# Designing a minibinder against archease

A tyrosine stands between glutamates on a helix of archease, the target here, a protein from Syntrophobacteraceae. That helix and the nearby strands and loops form the site for a 63-residue helical minibinder. All structures and binding outcomes below come from computation, and none has been measured.

Target sequence: METPLYEWIDHTADVGFRVTGKTLDELFQRAGAAFTDLMVDLSDVNPVEERSLRLEGDSLDELLVAWLSELLYLFETEGLLFSKFRVTVGPGVSLKATLRGERLDPERHRWKLAVKAVTYHQAEVAPINGGWRAQVILDI

Starting binder: MEFFEFYKYLKEKGYSEEELKEIFYKLYDEGDKYLAIRVYYYMKDRGILSKEEKKKAKELLKR

Modelled complex:
């Protein structure tokens, strides 16, 4: 019996997700994976192209929004979807990541959801027993 | 994927740094938040915004 990667949020017209992780690194890795899985089936994305990035935020909540917004930006400008994430969350609310994925292929990637924006609304990174929880609401 | 065409439009027009900043504020003031967000990330990717300008823009986009 396996814990799902993320929990879908879809009530009162809000659409988004929640993920958990034992560390902030794992949390952001899982948030990235969940974001891909919202748009296409994560398992169909081959990790053959690599990108690296660095981000900073004023809070973990803002860092979460920046993280997913950067993934959306790369998809919108380069057509890239990512399935493997190596993330380090560092001091000063910073993030470094290596991302692996591929360009969208309409014959292999079943399109599931179009995201217009990652919002700050109810965006949260919070400690929980045994780790961390993140949630985010999306405009679709 | 309509936003891909918007980024292509921005690149083809070749707006100056100051023109892009003006476009951002105009789109925000007009209520075109999704386009304003895209102009913000376009500028950020190109290193156009100072630390103070990024902070101001982010505060507006949070509203």
């Amino acid at each position: 019996m396996e814990t799902p990667l993320y929990e879908w949020i879809d009530h009162t017209a809000d659409v988004g997700f929640r993920v958990t992780g034992k560390t902030l690194d794992e949390l952001f890795q899982r948030a990235g994976a969940a974001f891909t899985d919202l748009m296409v089936d994560l398992s169909d994305v081959n990790p053959v192209e690599e990108r690296s990035l660095r981000l900073e935020g004023d809070s973990l909540d803002e860092l979460l929004v920046a993280w997913l917004s950067e993934l959306l930006y790369l998809f919108e400008t380069e057509g890239l979807l990512f399935s493997k994430f190596r993330v380090t969350v560092g001091p000063g609310v910073s993030l470094k990541a290596t991302l692996r994925g591929e360009r969208l292929d309409p014959e292999r990637h079943r399109w599931k959801l179009a995201v217009k924006a990652v919002t700050y609304h109810q965006a949260e990174v919070a400690p929980i027993n045994g780790g961390w929880r993140a949630q985010v609401i999306l405009d679709i | 994927m309509e936003f891909f065409e918007f980024y292509k439009y921005l690149k083809e027009k070749g707006y100056s740094e100051e023109e892009l900043k003006e476009i951002f504020y105009k789109l925000y003031d007009e209520g075109d938040k999704y386009l304003a967000i895209r102009v913000y990330y376009y500028m950020k990717d190109r290193g156009i915004l100072s630390k103070e300008e990024k902070k101001k823009a982010k505060e507006l986009l949070k509203r």

Every mutation is in the binder. Each mutant is made from the current lead, the best design so far, and compared with it.

## 1. What do Y7D, I37V and D45S do together?

The mutant is less likely to bind, by the model. In the starting design, Y7 on helix 1 lies against the target's Y73, E76 and T77. On helix 3, D45 hydrogen-bonds to target Y73, while I37 only grazes target A117.

The mutant cannot be placed reliably, so its contacts are unknown. Replacing a broad ring with a negative charge near the target's E76 is a plausible cause, though any of the mutations could contribute.

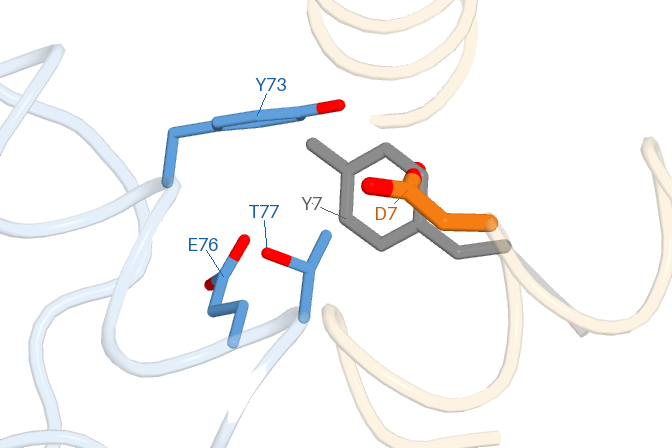
Y7D near target Y73, E76 and T77, with the mutant laid onto the earlier pose and, as in all close-ups, the old side chain gray, the new one orange and target residues blue. The close-ups each come from a single predicted structure, whose polar contacts are dashed; some don't hold up in repeat predictions, and the text doesn't count them.

## 2. How does D45E fare alone?

It is predicted to be harmful. D45 rests against the target's Y73 and hydrogen-bonds to it, whereas E45 leaves the binder's placement uncertain. Glutamate keeps the charge but is one carbon longer, so reach seems to matter here. The starting design remains the current lead.

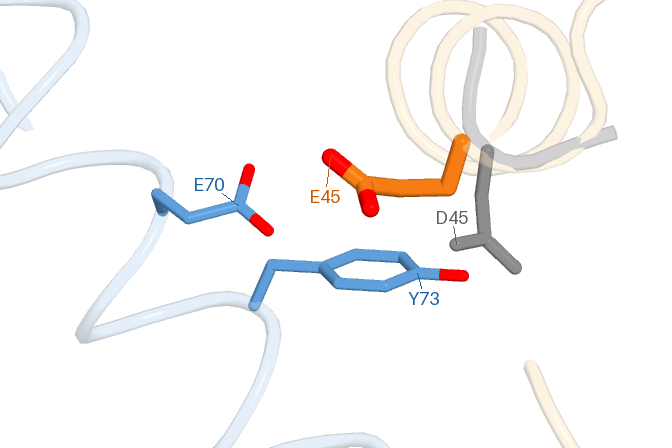
D45E beside target E70 and Y73.

## 3. What follows from F4R and K44R?

This mutant is more likely to bind, by the model. On helix 1, F4 lies against the target's T77, and R4 instead meets E76. On helix 3, R44 keeps the salt bridge that K44 makes with target E70. Elsewhere, binder Y41 loses touch with target S69, and binder E59 is no longer close to the like charge of target E62.

Arginines plausibly suit this acidic helix, but their separate effects are unknown. Both are carried forward.

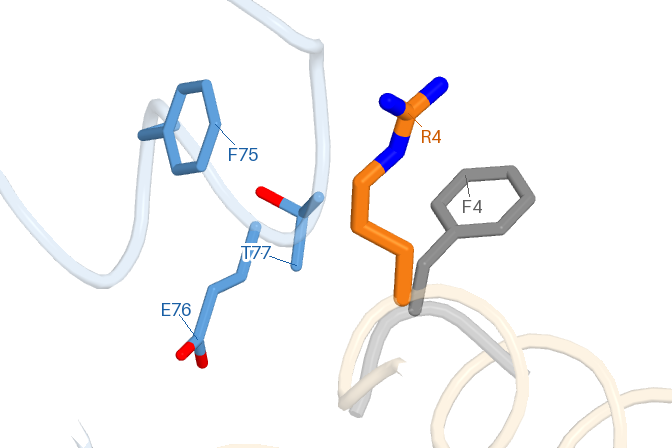
F4R with target F75, E76 and T77.

## 4. What happens with Y7G, R38D and R44A?

The combination is predicted to be very harmful. In the current lead, Y7 covers the target's Y73, E76 and T77. R38, on helix 3, forms a salt bridge with target E76 and a hydrogen bond to the backbone of target K116, while R44 pairs with target E70.

No dependable pose emerges for the mutant. It removes the ring, reverses one positive charge and deletes another, all probably costly against an acidic surface.

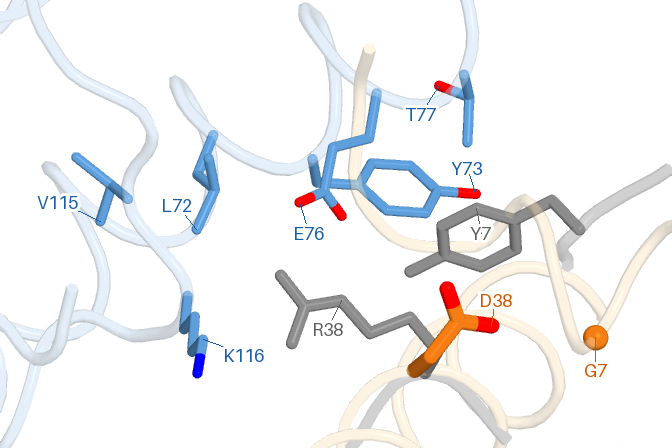
Y7G and R38D laid onto the earlier pose, near target L72, Y73, E76, T77, V115 and K116.

## 5. What about R38W, R44Y and K58W?

By the model, this mutant is far less likely to bind. R38 and R44 pair with the target's E76 and E70, and K58 on helix 4 just brushes target Y120. With aromatic rings in their places, the model finds no convincing arrangement. Rings cannot form salt bridges and may crowd the interface, though the blame cannot be divided.

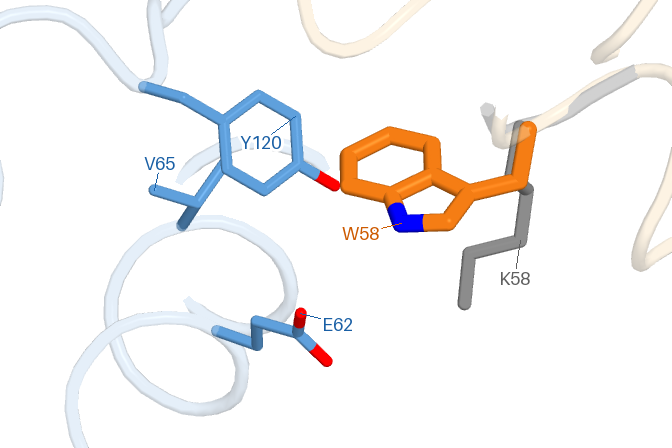
K58W laid onto the earlier pose, near target E62, V65 and Y120.

## 6. Where do F3Y and Y34W lead?

Together they are predicted to be harmful. F3 on helix 1 touches the target's E76 and K116. Y34 on helix 3 lies over target K116, A117 and D139, and hydrogen-bonds to D139. The mutant's position is uncertain. Tryptophan may be too bulky for that strand surface, but this pair does not isolate it.

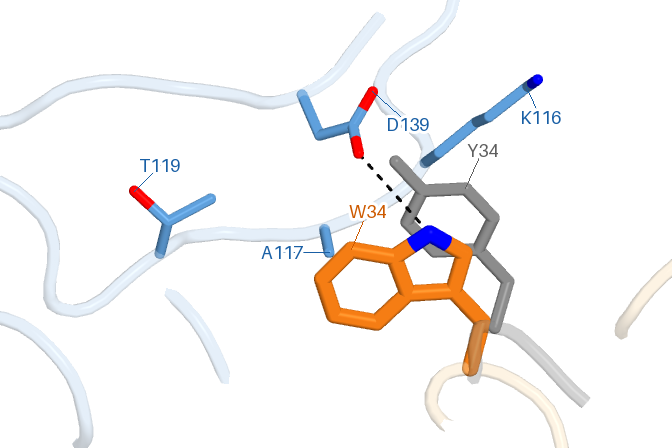
Y34W with target K116, A117, T119 and D139.

## 7. What does Y34F change?

It is predicted to be harmless, leaving the design about level. F34 keeps the ring against the target's K116, A117 and D139 but has no hydroxyl to bond with D139. That hydrogen bond therefore appears dispensable. With no clear gain, the current lead keeps Y34.

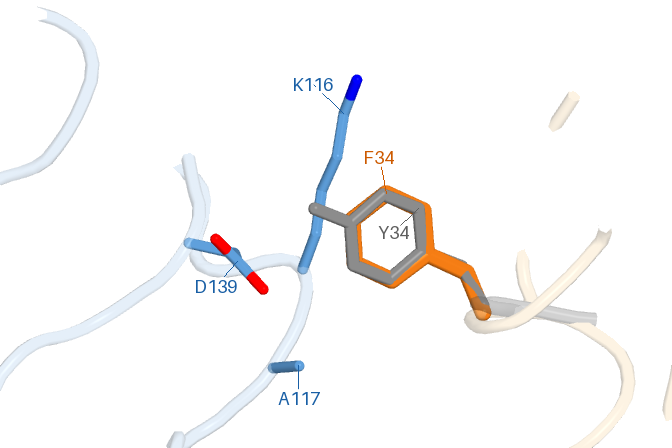
Y34F with target K116, A117 and D139.

## 8. What is the effect of L61K?

The model makes this mutant more likely to bind. L61, on helix 4, has no consistent contact with the target. K61 hydrogen-bonds to target S69, lies against target Y120 and forms a backbone-to-backbone hydrogen bond with it. The binder's K58 also settles against Y120 and gains a salt bridge to target E62, which the binder's K62 gives up.

Lysine offers a long carbon chain for a ring and a polar tip for a serine, which may explain the gain. L61K joins the current lead.

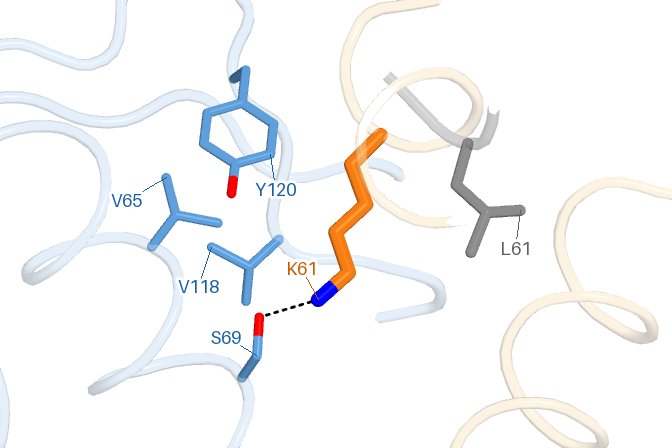
L61K with target V65, S69, V118 and Y120, the old binder laid onto the new pose.

## 9. How do Y34N and K58S turn out?

The pair makes the design much less likely to bind, by the model. Y34 covers the target's K116, A117 and D139, while K58 pairs with target E62 and leans on Y120. The mutant has no trustworthy pose. Asparagine probably covers too little of the strands, and serine has neither lysine's reach nor its charge. Either loss could account for the result.

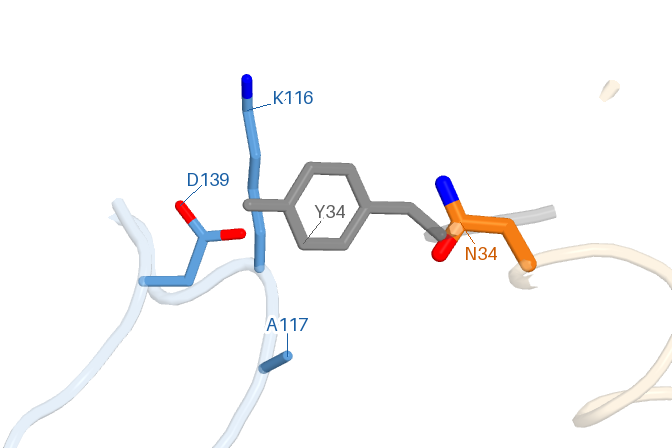
Y34N with target K116, A117 and D139.

## 10. What comes of F3Y and R4Q?

These are predicted to be harmless, with no real gain. Y3 touches the target's E76 and K116 just as F3 does. Q4 stays against E76, but its hydrogen bond goes to the backbone of target F75, where R4 uses that of E76.

A charge at position 4 thus seems optional. The tolerance of Y3 also points toward Y34W as the problem in mutant 6. Neither mutation is kept.

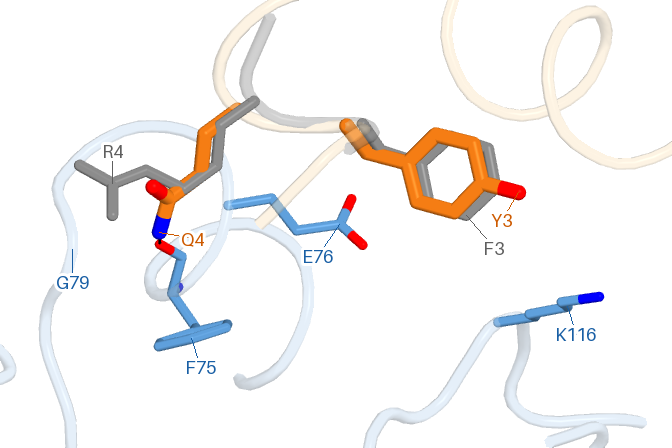
R4Q and F3Y with target F75, E76, G79 and K116.

## 11. What do Y34F, A57E and K62R bring?

As a group they are predicted to be helpful. F34 again keeps its place on the target's K116, A117 and D139 without the hydrogen bond. On helix 4, A57 has no lasting contact and E57 grazes target Y120. In the binder's tail, K62 rests on Y120, which R62 touches only lightly.

These contacts do not explain the gain. Y34F is neutral alone in an earlier design, which hints at the other mutations without separating them. All three enter the current lead.

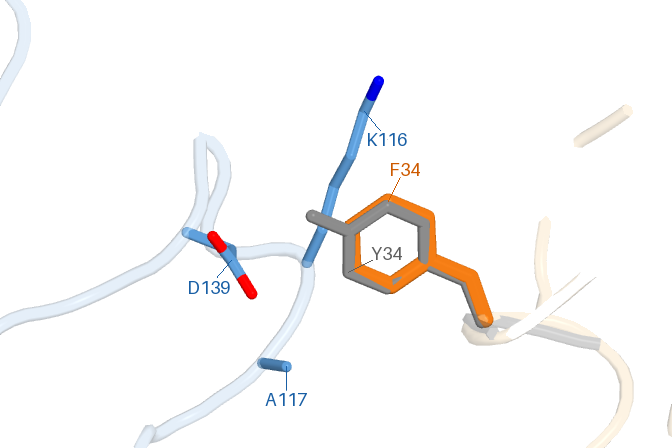
Y34F beside target K116, A117 and D139.

## 12. What happens with F34Y, R44H and R63F?

The mutant is far less likely to bind, by the model, which cannot settle on a pose. In the current lead, F34 covers the target's strands and R44 pairs with target E70. R63, at the tip of the tail, forms salt bridges with target D14 and D139 and touches T119 and H121.

Tyrosine serves at position 34 in earlier leads, so suspicion falls on the lost arginines. Histidine is shorter and mostly uncharged, and phenylalanine cannot pair with an acid.

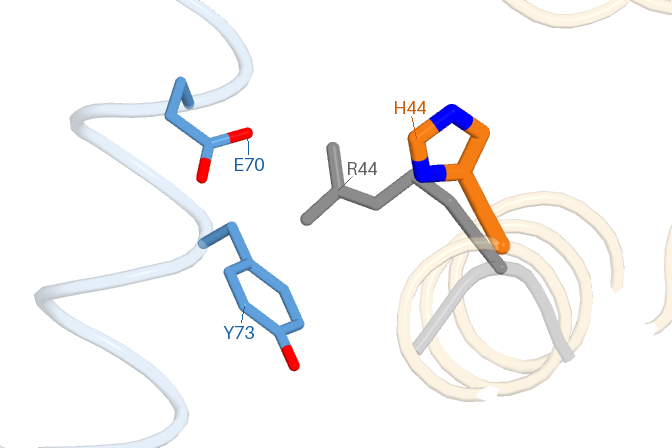
R44H laid onto the earlier pose, near target E70 and Y73.

## 13. How does F3I fare?

It is predicted to be strongly harmful. F3 touches the target's E76 and K116, but I3 reaches only E76. Binder R4 also loses contact with E76, and binder R63 loses its salt bridge to target D139. In this setting, the smaller, branched side chain may fill the space less well than a ring. The mutation is dropped.

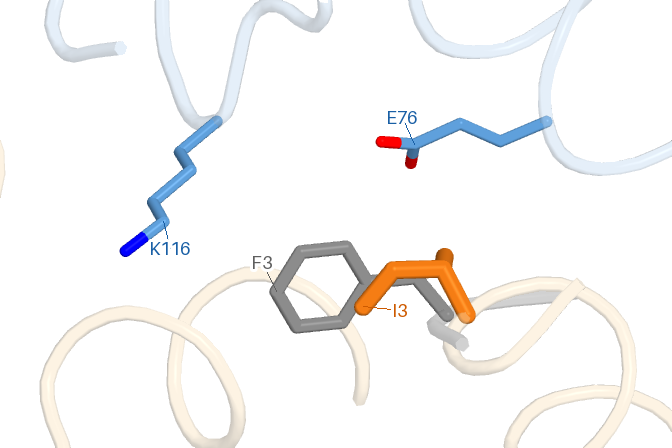
F3I with target E76 and K116.

## 14. And F3I together with L35K?

This pair is predicted to be helpful. I3 only skims the target's E76 and K116, where F3 rests against them. Position 35, on helix 3, makes no regular target contact as leucine or lysine. Binder R63 loses its contacts with target D14, T119 and H121.

Since F3I alone is predicted to do great harm, L35K makes the difference, although the contacts do not show how. It might act through the binder's own fold or overall charge. Both mutations are carried forward.

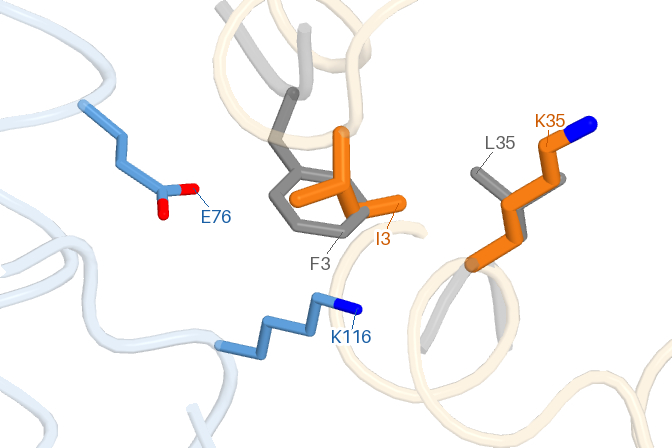
F3I and L35K, with target E76 and K116.

## 15. What does K33R do?

By the model, it leaves the binder more likely to bind. On helix 3, R33 keeps the salt bridge that K33 makes with the target's D139. Meanwhile, binder R62 leaves target Y120 and gains a backbone-to-backbone hydrogen bond with target H121. Arginine's broad charged group may hold the aspartate better and help the tail settle. The mutant becomes the current lead.

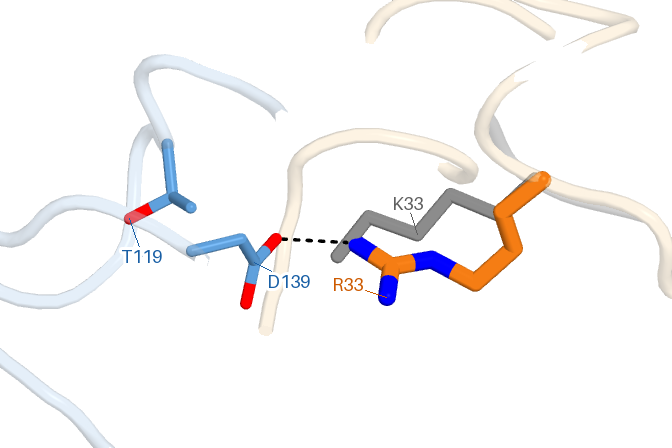
K33R with target T119 and D139.

## 16. What is the effect of R62K?

The mutation is predicted to be very harmful. R62 hydrogen-bonds through its backbone to that of the target's H121, while K62 hardly meets H121. Lysine has the same backbone and charge, so the effect is probably indirect, through how the tail sits. Earlier leads carry K62, so the preference may depend on the surrounding design.

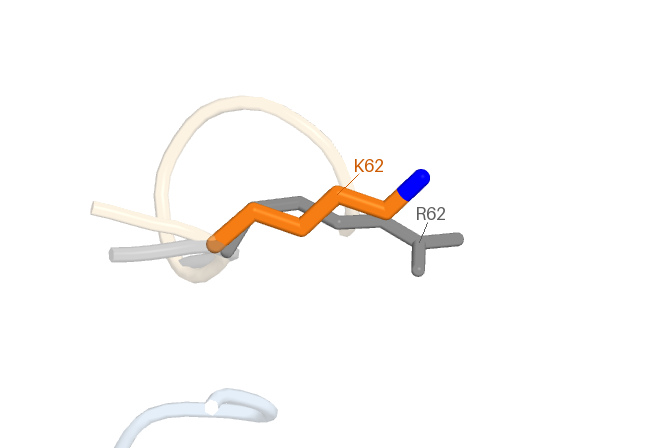
R62K, with no target residue close enough to be drawn.

## 17. What follows from R63L?

This mutant is much less likely to bind, by the model. R63 lies against the target's H121, but L63 only brushes it, and binder R62 loses its backbone bond to H121. A long, charged residue may help hold the tail in place, which also fits the result of mutant 12. R63 stays.

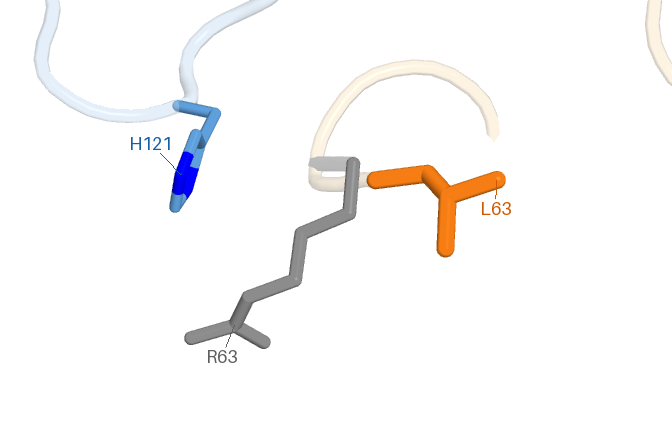
R63L beside target H121.

## The resulting design

Mutant 15 is the best overall, carrying F3I, F4R, K33R, Y34F, L35K, K44R, A57E, L61K and K62R. By the model, it is far more likely to bind than the starting design, and its interface is predicted with confidence.

Final binder: MEIREFYKYLKEKGYSEEELKEIFYKLYDEGDRFKAIRVYYYMRDRGILSKEEKKKEKELKRR

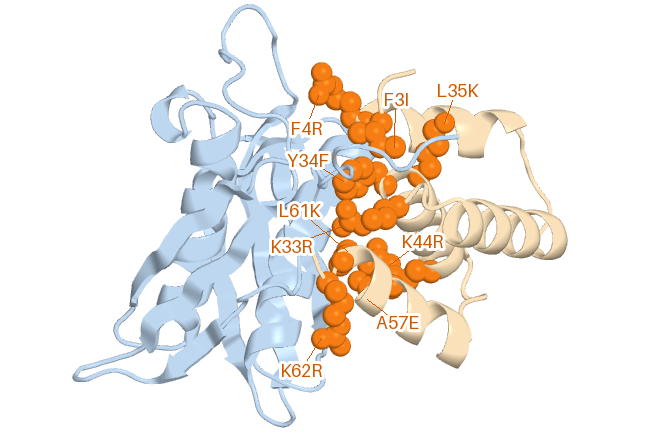
The whole final complex, with the target pale blue, the binder pale orange and side chains that differ from the start as orange spheres.

## What this target wants

Along the target's acidic helix, the predictions favor positive charges at binder positions 38 and 44, facing E76 and E70. Around target Y73 they favor the rings of binder Y7 and Y41 and the short acid D45. Y41 is never varied, and positions 7, 38 and 44 change only alongside others, so their individual weights are uncertain.

On the target's strands, the model prefers arginine at binder position 33 for D139, and phenylalanine or tyrosine at 34 over K116 and A117. Around target Y120 it favors long, polar side chains: binder K61 reaches S69, K58 pairs with E62, and E57 hydrogen-bonds to Y120 itself. Binder R62 and R63 are preferred beside H121.

The predictions argue against lengthening D45, replacing either tail arginine, or introducing I3 without K35. Less directly, they discourage removing the ring at 7, stripping the positive charges that face the target's glutamates, and putting tryptophan or asparagine at 34.